Biochemist: A lone phenylalanine stands out in the largely polar site on our target, large ribosomal subunit protein bL21 from the FCB group. The binder is an antibody Fv, numbered sequentially along each chain.

The target sequence is MYAIIKTGGTQFRVEQGMKLLVPHLAGEEGASHVFEDVLLVAKDDKVVVGHPFIEGIQVSAKIIEQSKGAKVVIFKRKRRKGYQRKTGHRQLQTWVQIEKIAKV

The starting antibody is VH: QVQLTESGPGLVAPSQSLSITCTVSGFSVSDSDIHWVRQPPGKGLEWLVVILPRGYTRYNSALKSRLSISKDNSKSQVFLKMNSLQTDDTAMYYCARDPTMDYWGQGTTLTVSS VL: DIELTQSPATLSVTPGDSVSLSCRASQSIDDDLHWYQQKSHESPRLLIKYSSLRQSGIPSRFSGSGSGTDFTLSINSVETEDFGMYFCQQSYVSPRTFGGGTKLEIK

Modelled complex:
């Protein structure tokens, strides 16, 4: 059994018990989080597809850790000198553990 | 800090309507399920209804004809209405959040009596 | 509606004892079973979710097990603060239903 969720503009394939790194979610470590943007649920040979989201289905998770991802290097070039400038930026991300894919 | 607080009329005559309010803080009603559950004095718990973040609702079918749930995200409030009250609707009424009901309010007592 | 039958109705113990509380469902509910504590004049408090997942902030002496129809809440070395009512609740099928409860009381 798996689901496709959308969070932070990105889709993720999730299963119960899975640990997963997603774009930042508000909350402390140990807090509950519910993904309501569920695009698809597949169980055995049956697939339910949302339009765009399946109503009455939720994916529950626990926040494990708030983190910063790998540095994203922003490459800037100045025309006049061919000058290269490097600036570091880290995207805020959240580790979650999927607890349940369930009907309401 | 997560808190839920119920408020209601306390005493209501039979055949009248109940309106009770769950006021929350420390989280957004636009991000969490809110359930209503009741407990008659000295008895067990009965689930009534849930409202999801996007407004999808699911009612206990035994009570669905008498129940209505709504919310106002800007006021951090969830509202329960129940029509045609009878004496056996006398109970403590709780709101609780999350699919697993991880936080509960302290409850508000409703007494239905003539 | 899914009926949850809790047993025993009352469990009398001395602090330090280890106990097990039973919840039996009238049909399979997978692991969609949650345990709550309710002390006198208080609201319920979530202990265990989805049969075996301990809620954040709950002492490790509480544990849950089971799937399908038979579920157990275990308390290892009961403390004085543990006395009260314990309820199970299923979220597998609407309406959600609660068991009748087990009273844990001092002997």
């Amino acid at each position: 059994m798996y689901a496709i969720i959308k969070t932070g503009g990105t889709q993720f394939r999730v299963e119960q018990g899975m640990k997963l790194l997603v774009p930042h979610l508000a909350g402390e470590e140990g807090a509950s989080h519910v993904f309501e943007d569920v695009l698809l649920v597949a169980k055995d040979d049956k697939v339910v597809v949302g339009h765009p989201f399946i109503e009455g289905i939720q994916v529950s998770a626990k926040i494990i850790e708030q983190s910063k991802g790998a540095k994203v290097v922003i490459f800037k070039r100045k025309r006049r000198k061919g000058y290269q400038r490097k600036t570091g930026h880290r995207q805020l991300q959240t580790w979650v553990q999927i607890e349940k894919i369930a009907k309401v | 800090q997560v808190q839920l607080t119920e408020s209601g009329p306390g005493l209501v005559a039979p055949s009248q309507s109940l309106s009770i309010t769950c006021t929350v803080s420390g989280f957004s009603v636009s991000d969490s399920d809110i359930h209503w559950v009741r407990q008659p004095p000295g008895k067990g718990l009965e689930w009534l209804v849930v409202i999801l973040p996007r407004g999808y609702t699911r009612y206990n079918s035994a009570l669905k004809s008498r129940l209505s749930i709504s919310k106002d995200n800007s006021k951090s409030q969830v509202f329960l209405k129940m029509n045609s009250l009878q004496t056996d609707d006398t109970a403590m009424y709780y709101c609780a959040r999350d699919p697993t009901m991880d936080y509960w309010g302290q409850g508000t007592t409703l007494t239905v009596s003539s | 509606d899914i009926e949850l039958t809790q047993s025993p109705a009352t469990l009398s113990v001395t602090p330090g004892d280890s106990v097990s509380l039973s919840c039996r469902a009238s049909q399979s509910i997978d692991d969609d079973l949650h345990w709550y504590q309710q002390k006198s004049h208080e609201s319920p408090r979530l202990l265990i979710k989805y049969s075996s997942l301990r809620q954040s902030g709950i002492p490790s002496r509480f544990s849950g097990s089971g799937s399908g129809t038979d579920f157990t809440l275990s308390i290892n070395s009961v403390e004085t603060e543990d006395f009260g009512m314990y309820f199970c609740q299923q979220s597998y099928v609407s309406p959600r239903t609660f068991g009748g409860g087990t009273k844990l009381e001092i002997k």

How should I read the outcomes?

Structural biologist: Every structure and binding effect here is a computed estimate that only experiments could confirm. Each variant is compared with the running best, initially the starting antibody.

Biochemist: How does predicted affinity change with light-chain D30→E?

Structural biologist: It holds steady. In CDR-L1, the aspartate has no stable partner, while the longer glutamate reaches target K43 to form a salt bridge. An exposed ion pair may barely repay the cost of shedding water. D30 stays.

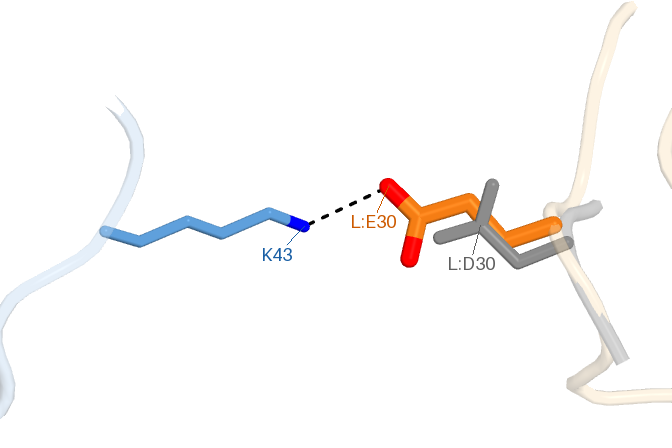
Light-chain D30→E beside target K43, with the old side chain gray, the new one orange and target residues blue. In every panel, a dashed line is a polar contact in that particular model; the discussion ignores those that don't recur across predictions.

Biochemist: Is light-chain Y92→E positive, negative or null for affinity?

Structural biologist: Null, by prediction. This CDR-L3 tyrosine makes no lasting contact, and glutamate only grazes target K103. Elsewhere, light-chain D31 gains a hydrogen bond to target Q16 and light-chain Y50 settles against target E99, without net benefit. The edit is dropped.

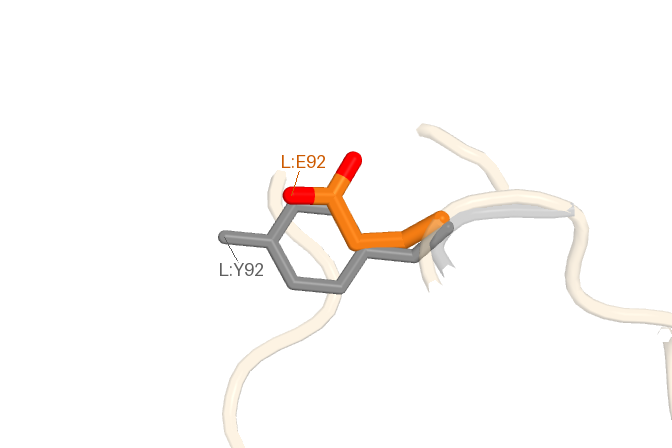
Light-chain Y92→E, with no target residue near enough to show.

Biochemist: Would heavy-chain R54→S tighten or loosen the grip?

Structural biologist: Loosen it greatly, the prediction says. The CDR-H2 arginine lies against target E36 and F53, that lone phenylalanine, and forms a salt bridge with target D37. Serine has neither the reach nor the charge, which may be why no reliable binding arrangement emerges. R54 stays.

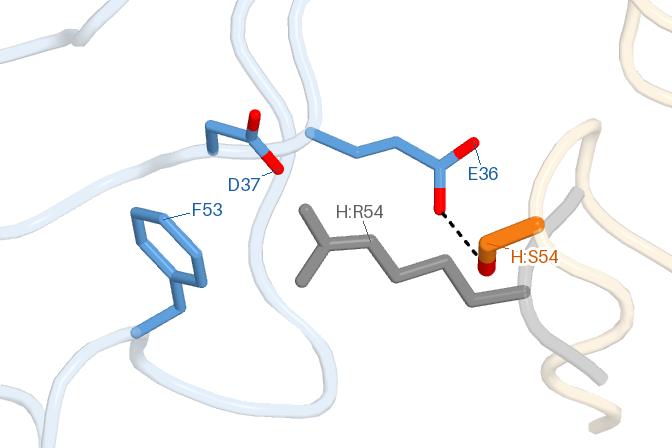
Heavy-chain R54→S with target E36, D37 and F53.

Biochemist: What happens to predicted affinity with light-chain S51→A?

Structural biologist: It stays about level. Neither residue holds a target contact from this CDR-L2 position, so the hydroxyl appears dispensable. The running best is unchanged.

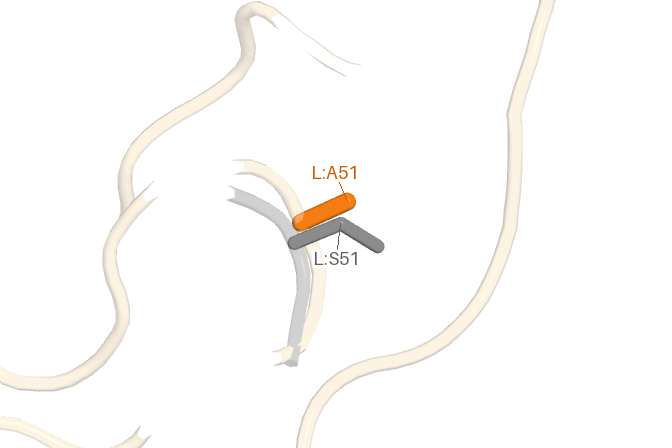
Light-chain S51→A, with no target residue within drawing distance.

Biochemist: How would you rate light-chain S91→K?

Structural biologist: Strongly negative for predicted affinity. The CDR-L3 serine just brushes target K103, and with lysine the antibody cannot be placed confidently. A long, positive side chain may crowd the interface or repel the target's lysines. Serine is kept.

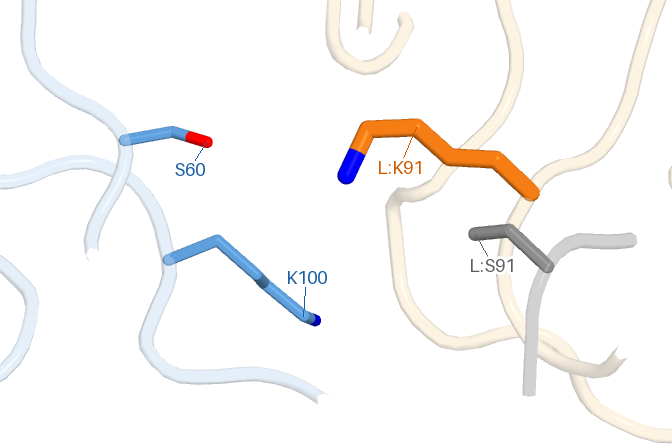
Light-chain S91→K with target S60 and K100.

Biochemist: Does heavy-chain R58→Y make the hold tighter or looser?

Structural biologist: Looser, as modelled. The CDR-H2 arginine only skims target V104. Tyrosine rests against target G56 and V104 and hydrogen-bonds to the G56 backbone, but light-chain L53 loses its packing with target E99. The local gain may come at the expense of fit elsewhere, so R58 remains.

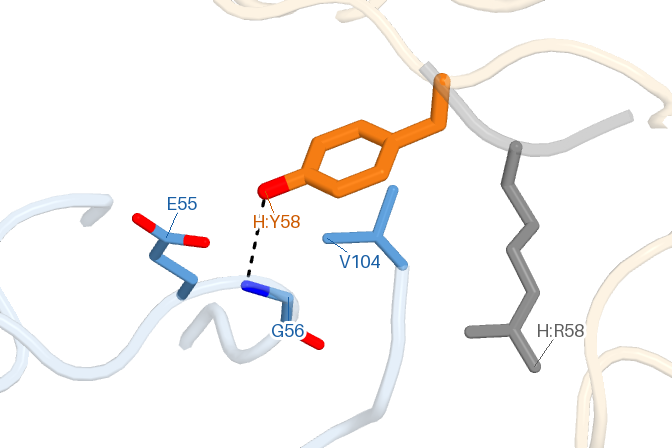
Heavy-chain R58→Y with target E55, G56 and V104.

Biochemist: Describe the change in predicted affinity from heavy-chain R54→I.

Structural biologist: It falls sharply, and no convincing complex emerges. Isoleucine offers a hydrophobic surface, but it is short, branched and unable to pair with target D37. Together with the serine result, that suggests arginine's charge, its reach along target E36 and F53, or both are needed. The edit is discarded.

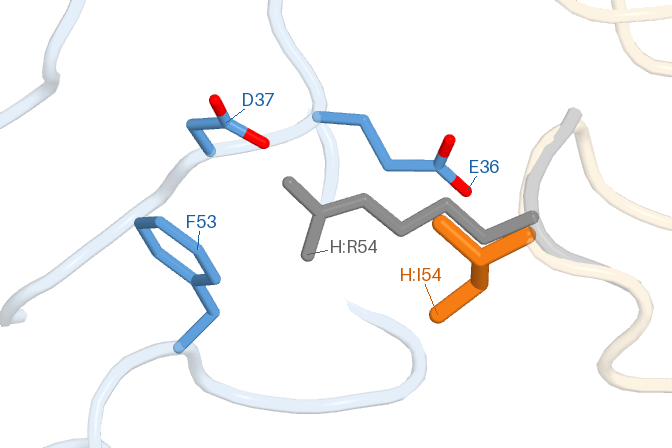
Heavy-chain R54→I, laid onto the earlier design's pose, with target E36, D37 and F53.

Biochemist: Positive, negative or null for heavy-chain D98→Q?

Structural biologist: Positive for predicted affinity. In CDR-H3, aspartate lightly touches target S32 and V34, and glutamine extends that faint contact to target H33. This hardly explains the gain, though removing a negative charge facing a rather acidic site might help. The variant becomes the running best.

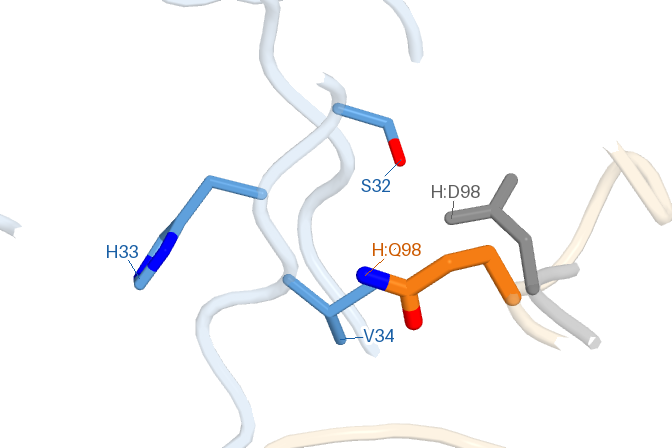
Heavy-chain D98→Q with target S32, H33 and V34.

Biochemist: From there, would heavy-chain Q98→I tighten or loosen the grip?

Structural biologist: It is expected to loosen it. Isoleucine gives up glutamine's light contacts, and the antibody shifts. Heavy-chain D33 loses its hydrogen bond to target Q58 and approaches the like-charged target E36, while heavy-chain L52 leaves both residues. New packing, of heavy-chain D33 on target V104 and heavy-chain R54 on target E55, apparently cannot compensate. Q98 stays.

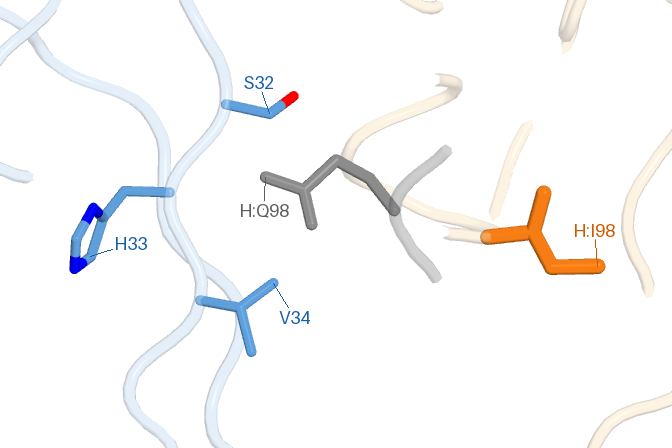
Heavy-chain Q98→I with target S32, H33 and V34.

Biochemist: Where does predicted affinity go with heavy-chain P53→G?

Structural biologist: It rises. The CDR-H2 proline leans on target E36, whereas glycine makes a backbone hydrogen bond to it. Glycine has the backbone NH that proline lacks, and more flexibility, which plausibly allows this. Heavy-chain R97 also gains a hydrogen bond to target S32, as does light-chain Y50 to target S60, while heavy-chain L52 leaves target Q58. G53 joins Q98 in the running best.

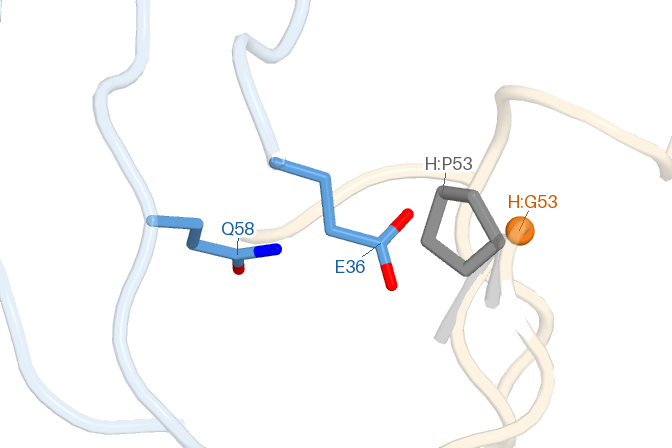
Heavy-chain P53→G with target E36 and Q58.

Biochemist: What is your rating of heavy-chain D33→N?

Structural biologist: Strongly negative, by prediction. Both residues hydrogen-bond from CDR-H1 to target Q58. However, heavy-chain L52 comes away from target E36, and heavy-chain Y56 from target G56 and V104. That lost packing probably outweighs a new hydrogen bond between light-chain K49 and target S32. D33 is retained.

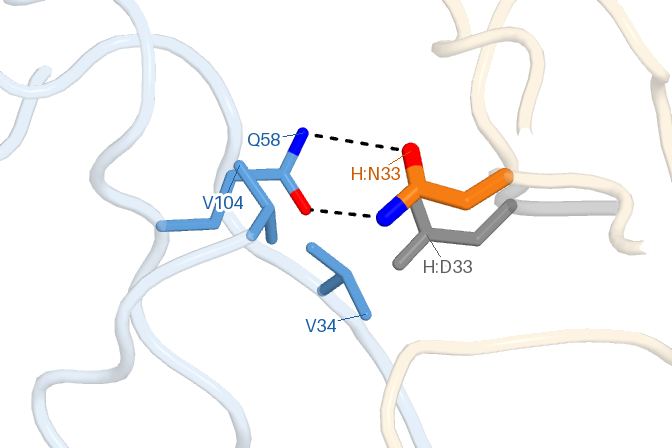
Heavy-chain D33→N with target V34, Q58 and V104.

Biochemist: Would the grip be tighter or looser with heavy-chain G53→R?

Structural biologist: Much looser, in the prediction. Glycine's backbone bonds to target E36, but the arginine variant has no dependable pose. Although a positive charge looks attractive near glutamate, the loop may lack room for it or need a shape that glycine permits. G53 stays.

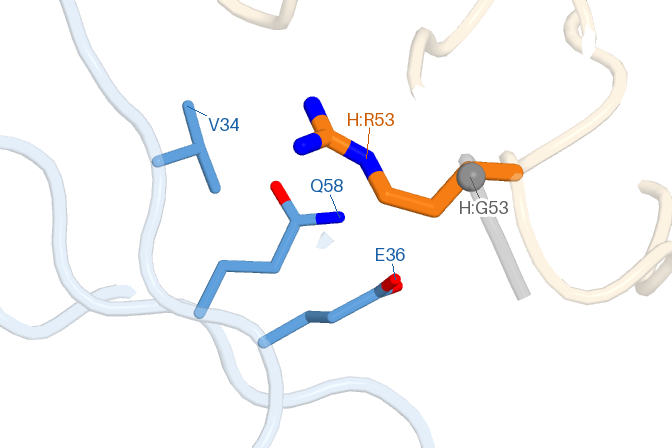
Heavy-chain G53→R with target V34, E36 and Q58.

Biochemist: How does predicted affinity respond to heavy-chain D33→Q?

Structural biologist: It barely moves. Glutamine preserves the hydrogen bond to target Q58, against which heavy-chain P99 now rests. Heavy-chain R97 switches its bond to the backbone of target S32, and heavy-chain D102 loses its bond to that serine. Negative charge seems inessential here, but the edit is not adopted.

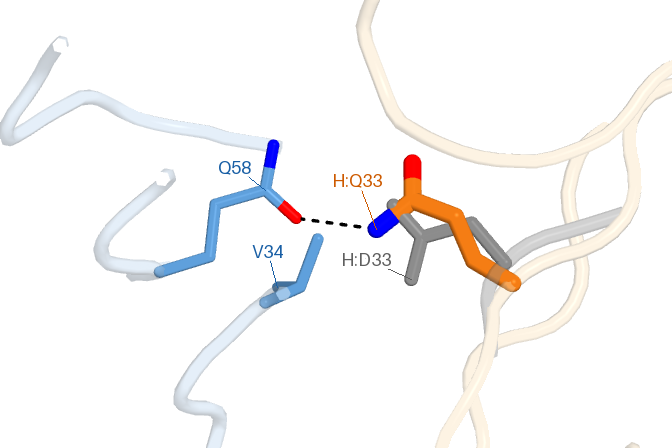
Heavy-chain D33→Q with target V34 and Q58.

Biochemist: On the current running best, how does light-chain Y92→E rate?

Structural biologist: Strongly negative for computed affinity. Neither residue steadily contacts the target. Yet heavy-chain Y56 leaves target V104, heavy-chain R97 loses its bond to target S32, and heavy-chain D33 nears the like charge of target E36, although heavy-chain P99 gains packing with target Q58. The damage seems indirect, and an edit that is neutral in one background can be costly in another. Y92 stays.

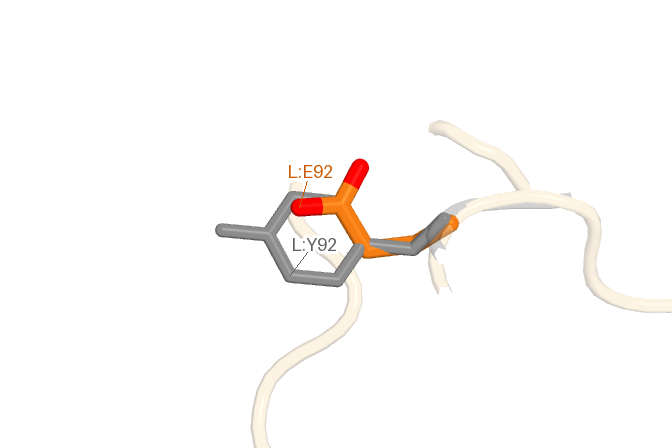
Light-chain Y92→E, with no target residue close enough to appear.

Biochemist: Does heavy-chain R58→L tighten or loosen the hold?

Structural biologist: It is predicted to loosen it severely. In the running best, arginine hydrogen-bonds to the backbone of target V104. Leucine's side chain cannot, and the antibody's placement becomes uncertain. Given the tyrosine result too, this position seems to prefer a long, positive side chain. R58 is kept.

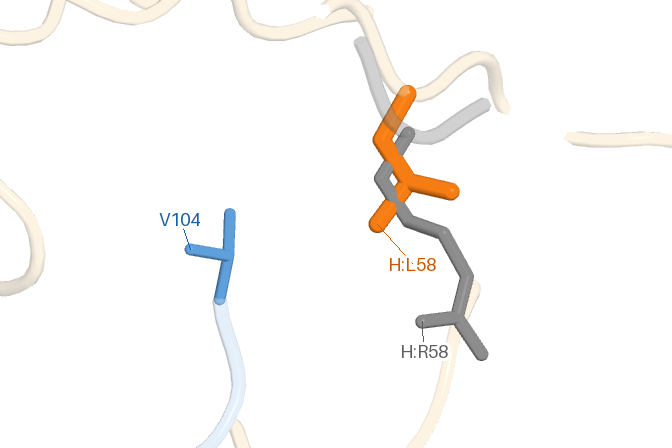
Heavy-chain R58→L with target V104.

Biochemist: What does heavy-chain Y56→H do to predicted affinity?

Structural biologist: It lowers it steeply. The CDR-H2 tyrosine lies across target E55, G56 and V104, while histidine yields no trustworthy complex. Its smaller, more polar ring probably covers that surface poorly. Y56 remains.

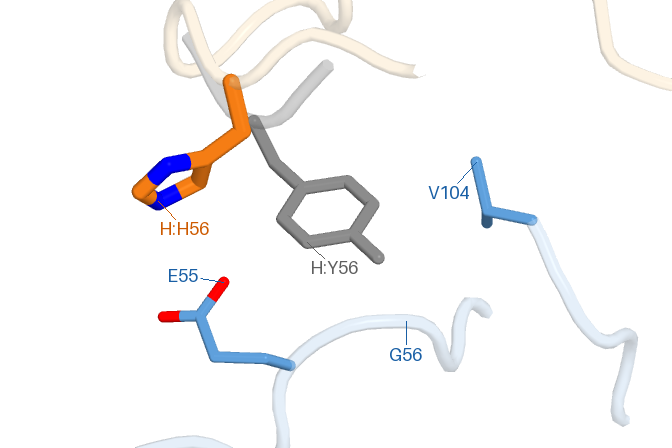
Heavy-chain Y56→H with target E55, G56 and V104.

Biochemist: Is heavy-chain D33→E positive, negative or null?

Structural biologist: Null, as computed. Glutamate keeps the hydrogen bond to target Q58. Bonds from heavy-chain R97 and D102 to target S32, and from light-chain Y50 to target S60, disappear at little apparent cost. The running best keeps D33.

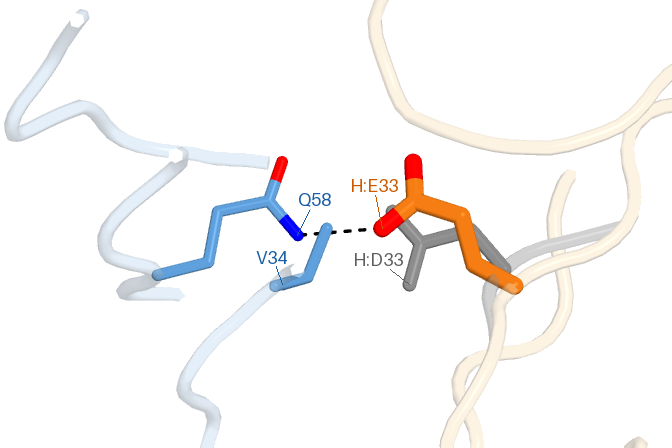
Heavy-chain D33→E with target V34 and Q58.

Biochemist: Would heavy-chain L52→T tighten or loosen the grip?

Structural biologist: Tighten it, by prediction. Leucine in CDR-H2 sits against target E36 and V104. Threonine preserves that packing and adds a hydrogen bond to E36, so its hydroxyl probably suits the carboxylate better. The same bonds to target S32 and S60 vanish as in the previous variant, yet this becomes the running best.

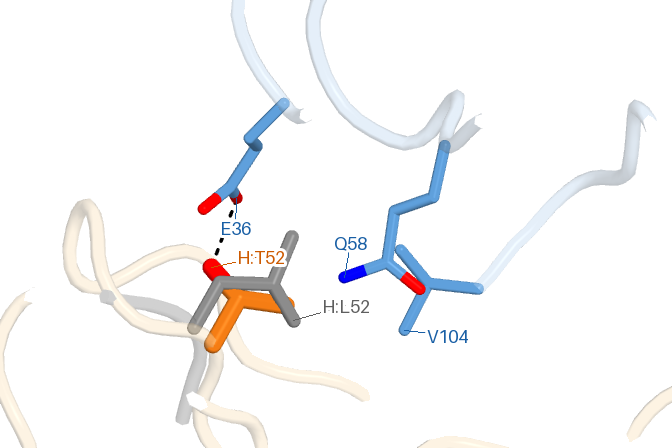
Heavy-chain L52→T with target E36, Q58 and V104.

Biochemist: Which design is best overall?

Structural biologist: The one with heavy-chain L52→T + P53→G + D98→Q. It is predicted to bind far better than the start, with a confidently modelled interface.

Its sequence is VH: QVQLTESGPGLVAPSQSLSITCTVSGFSVSDSDIHWVRQPPGKGLEWLVVITGRGYTRYNSALKSRLSISKDNSKSQVFLKMNSLQTDDTAMYYCARQPTMDYWGQGTTLTVSS VL: DIELTQSPATLSVTPGDSVSLSCRASQSIDDDLHWYQQKSHESPRLLIKYSSLRQSGIPSRFSGSGSGTDFTLSINSVETEDFGMYFCQQSYVSPRTFGGGTKLEIK

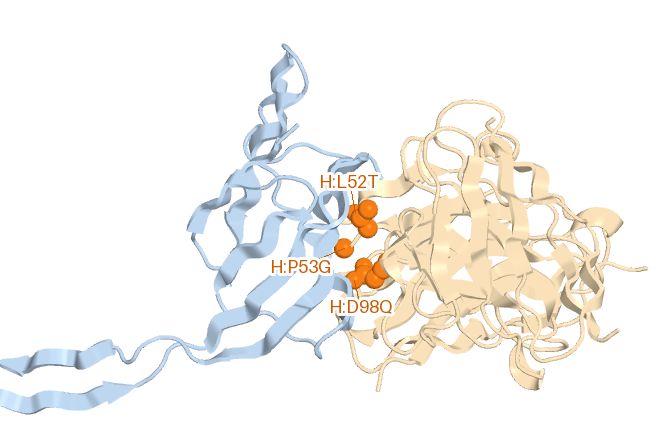
The whole final complex, with the target pale blue, the binder pale orange and side chains that differ from the start as orange spheres.

Biochemist: So what does this target want from a binder?

Structural biologist: The predictions favor a CDR-H2 fitted around target E36 and D37. On the heavy chain, that means a small hydrogen-bonding residue at 52, glycine at 53, arginine at 54 to reach target D37 and F53, a broad aromatic ring at 56, and arginine at 58. Heavy-chain 98 favors neutral, polar glutamine, which in the final model bonds to the backbone of target S32, while heavy-chain P99 rests on target V34. Heavy-chain 33 accepts aspartate, glutamate or glutamine opposite target Q58, but not asparagine, a difference that neither charge nor length alone explains.

In the final model, light-chain D30, D31 and D32 pair with target K100, and light-chain K49 with target E99, flanked by packing from light-chain Y50 and L53, though these contacts are largely untested by edits.

The predictions disfavor shortening heavy-chain R54, Y56 or R58, placing arginine at heavy-chain 53 or isoleucine at heavy-chain 98, and putting lysine at light-chain 91. They also argue against glutamate at light-chain 92 once heavy-chain G53 and Q98 are in place.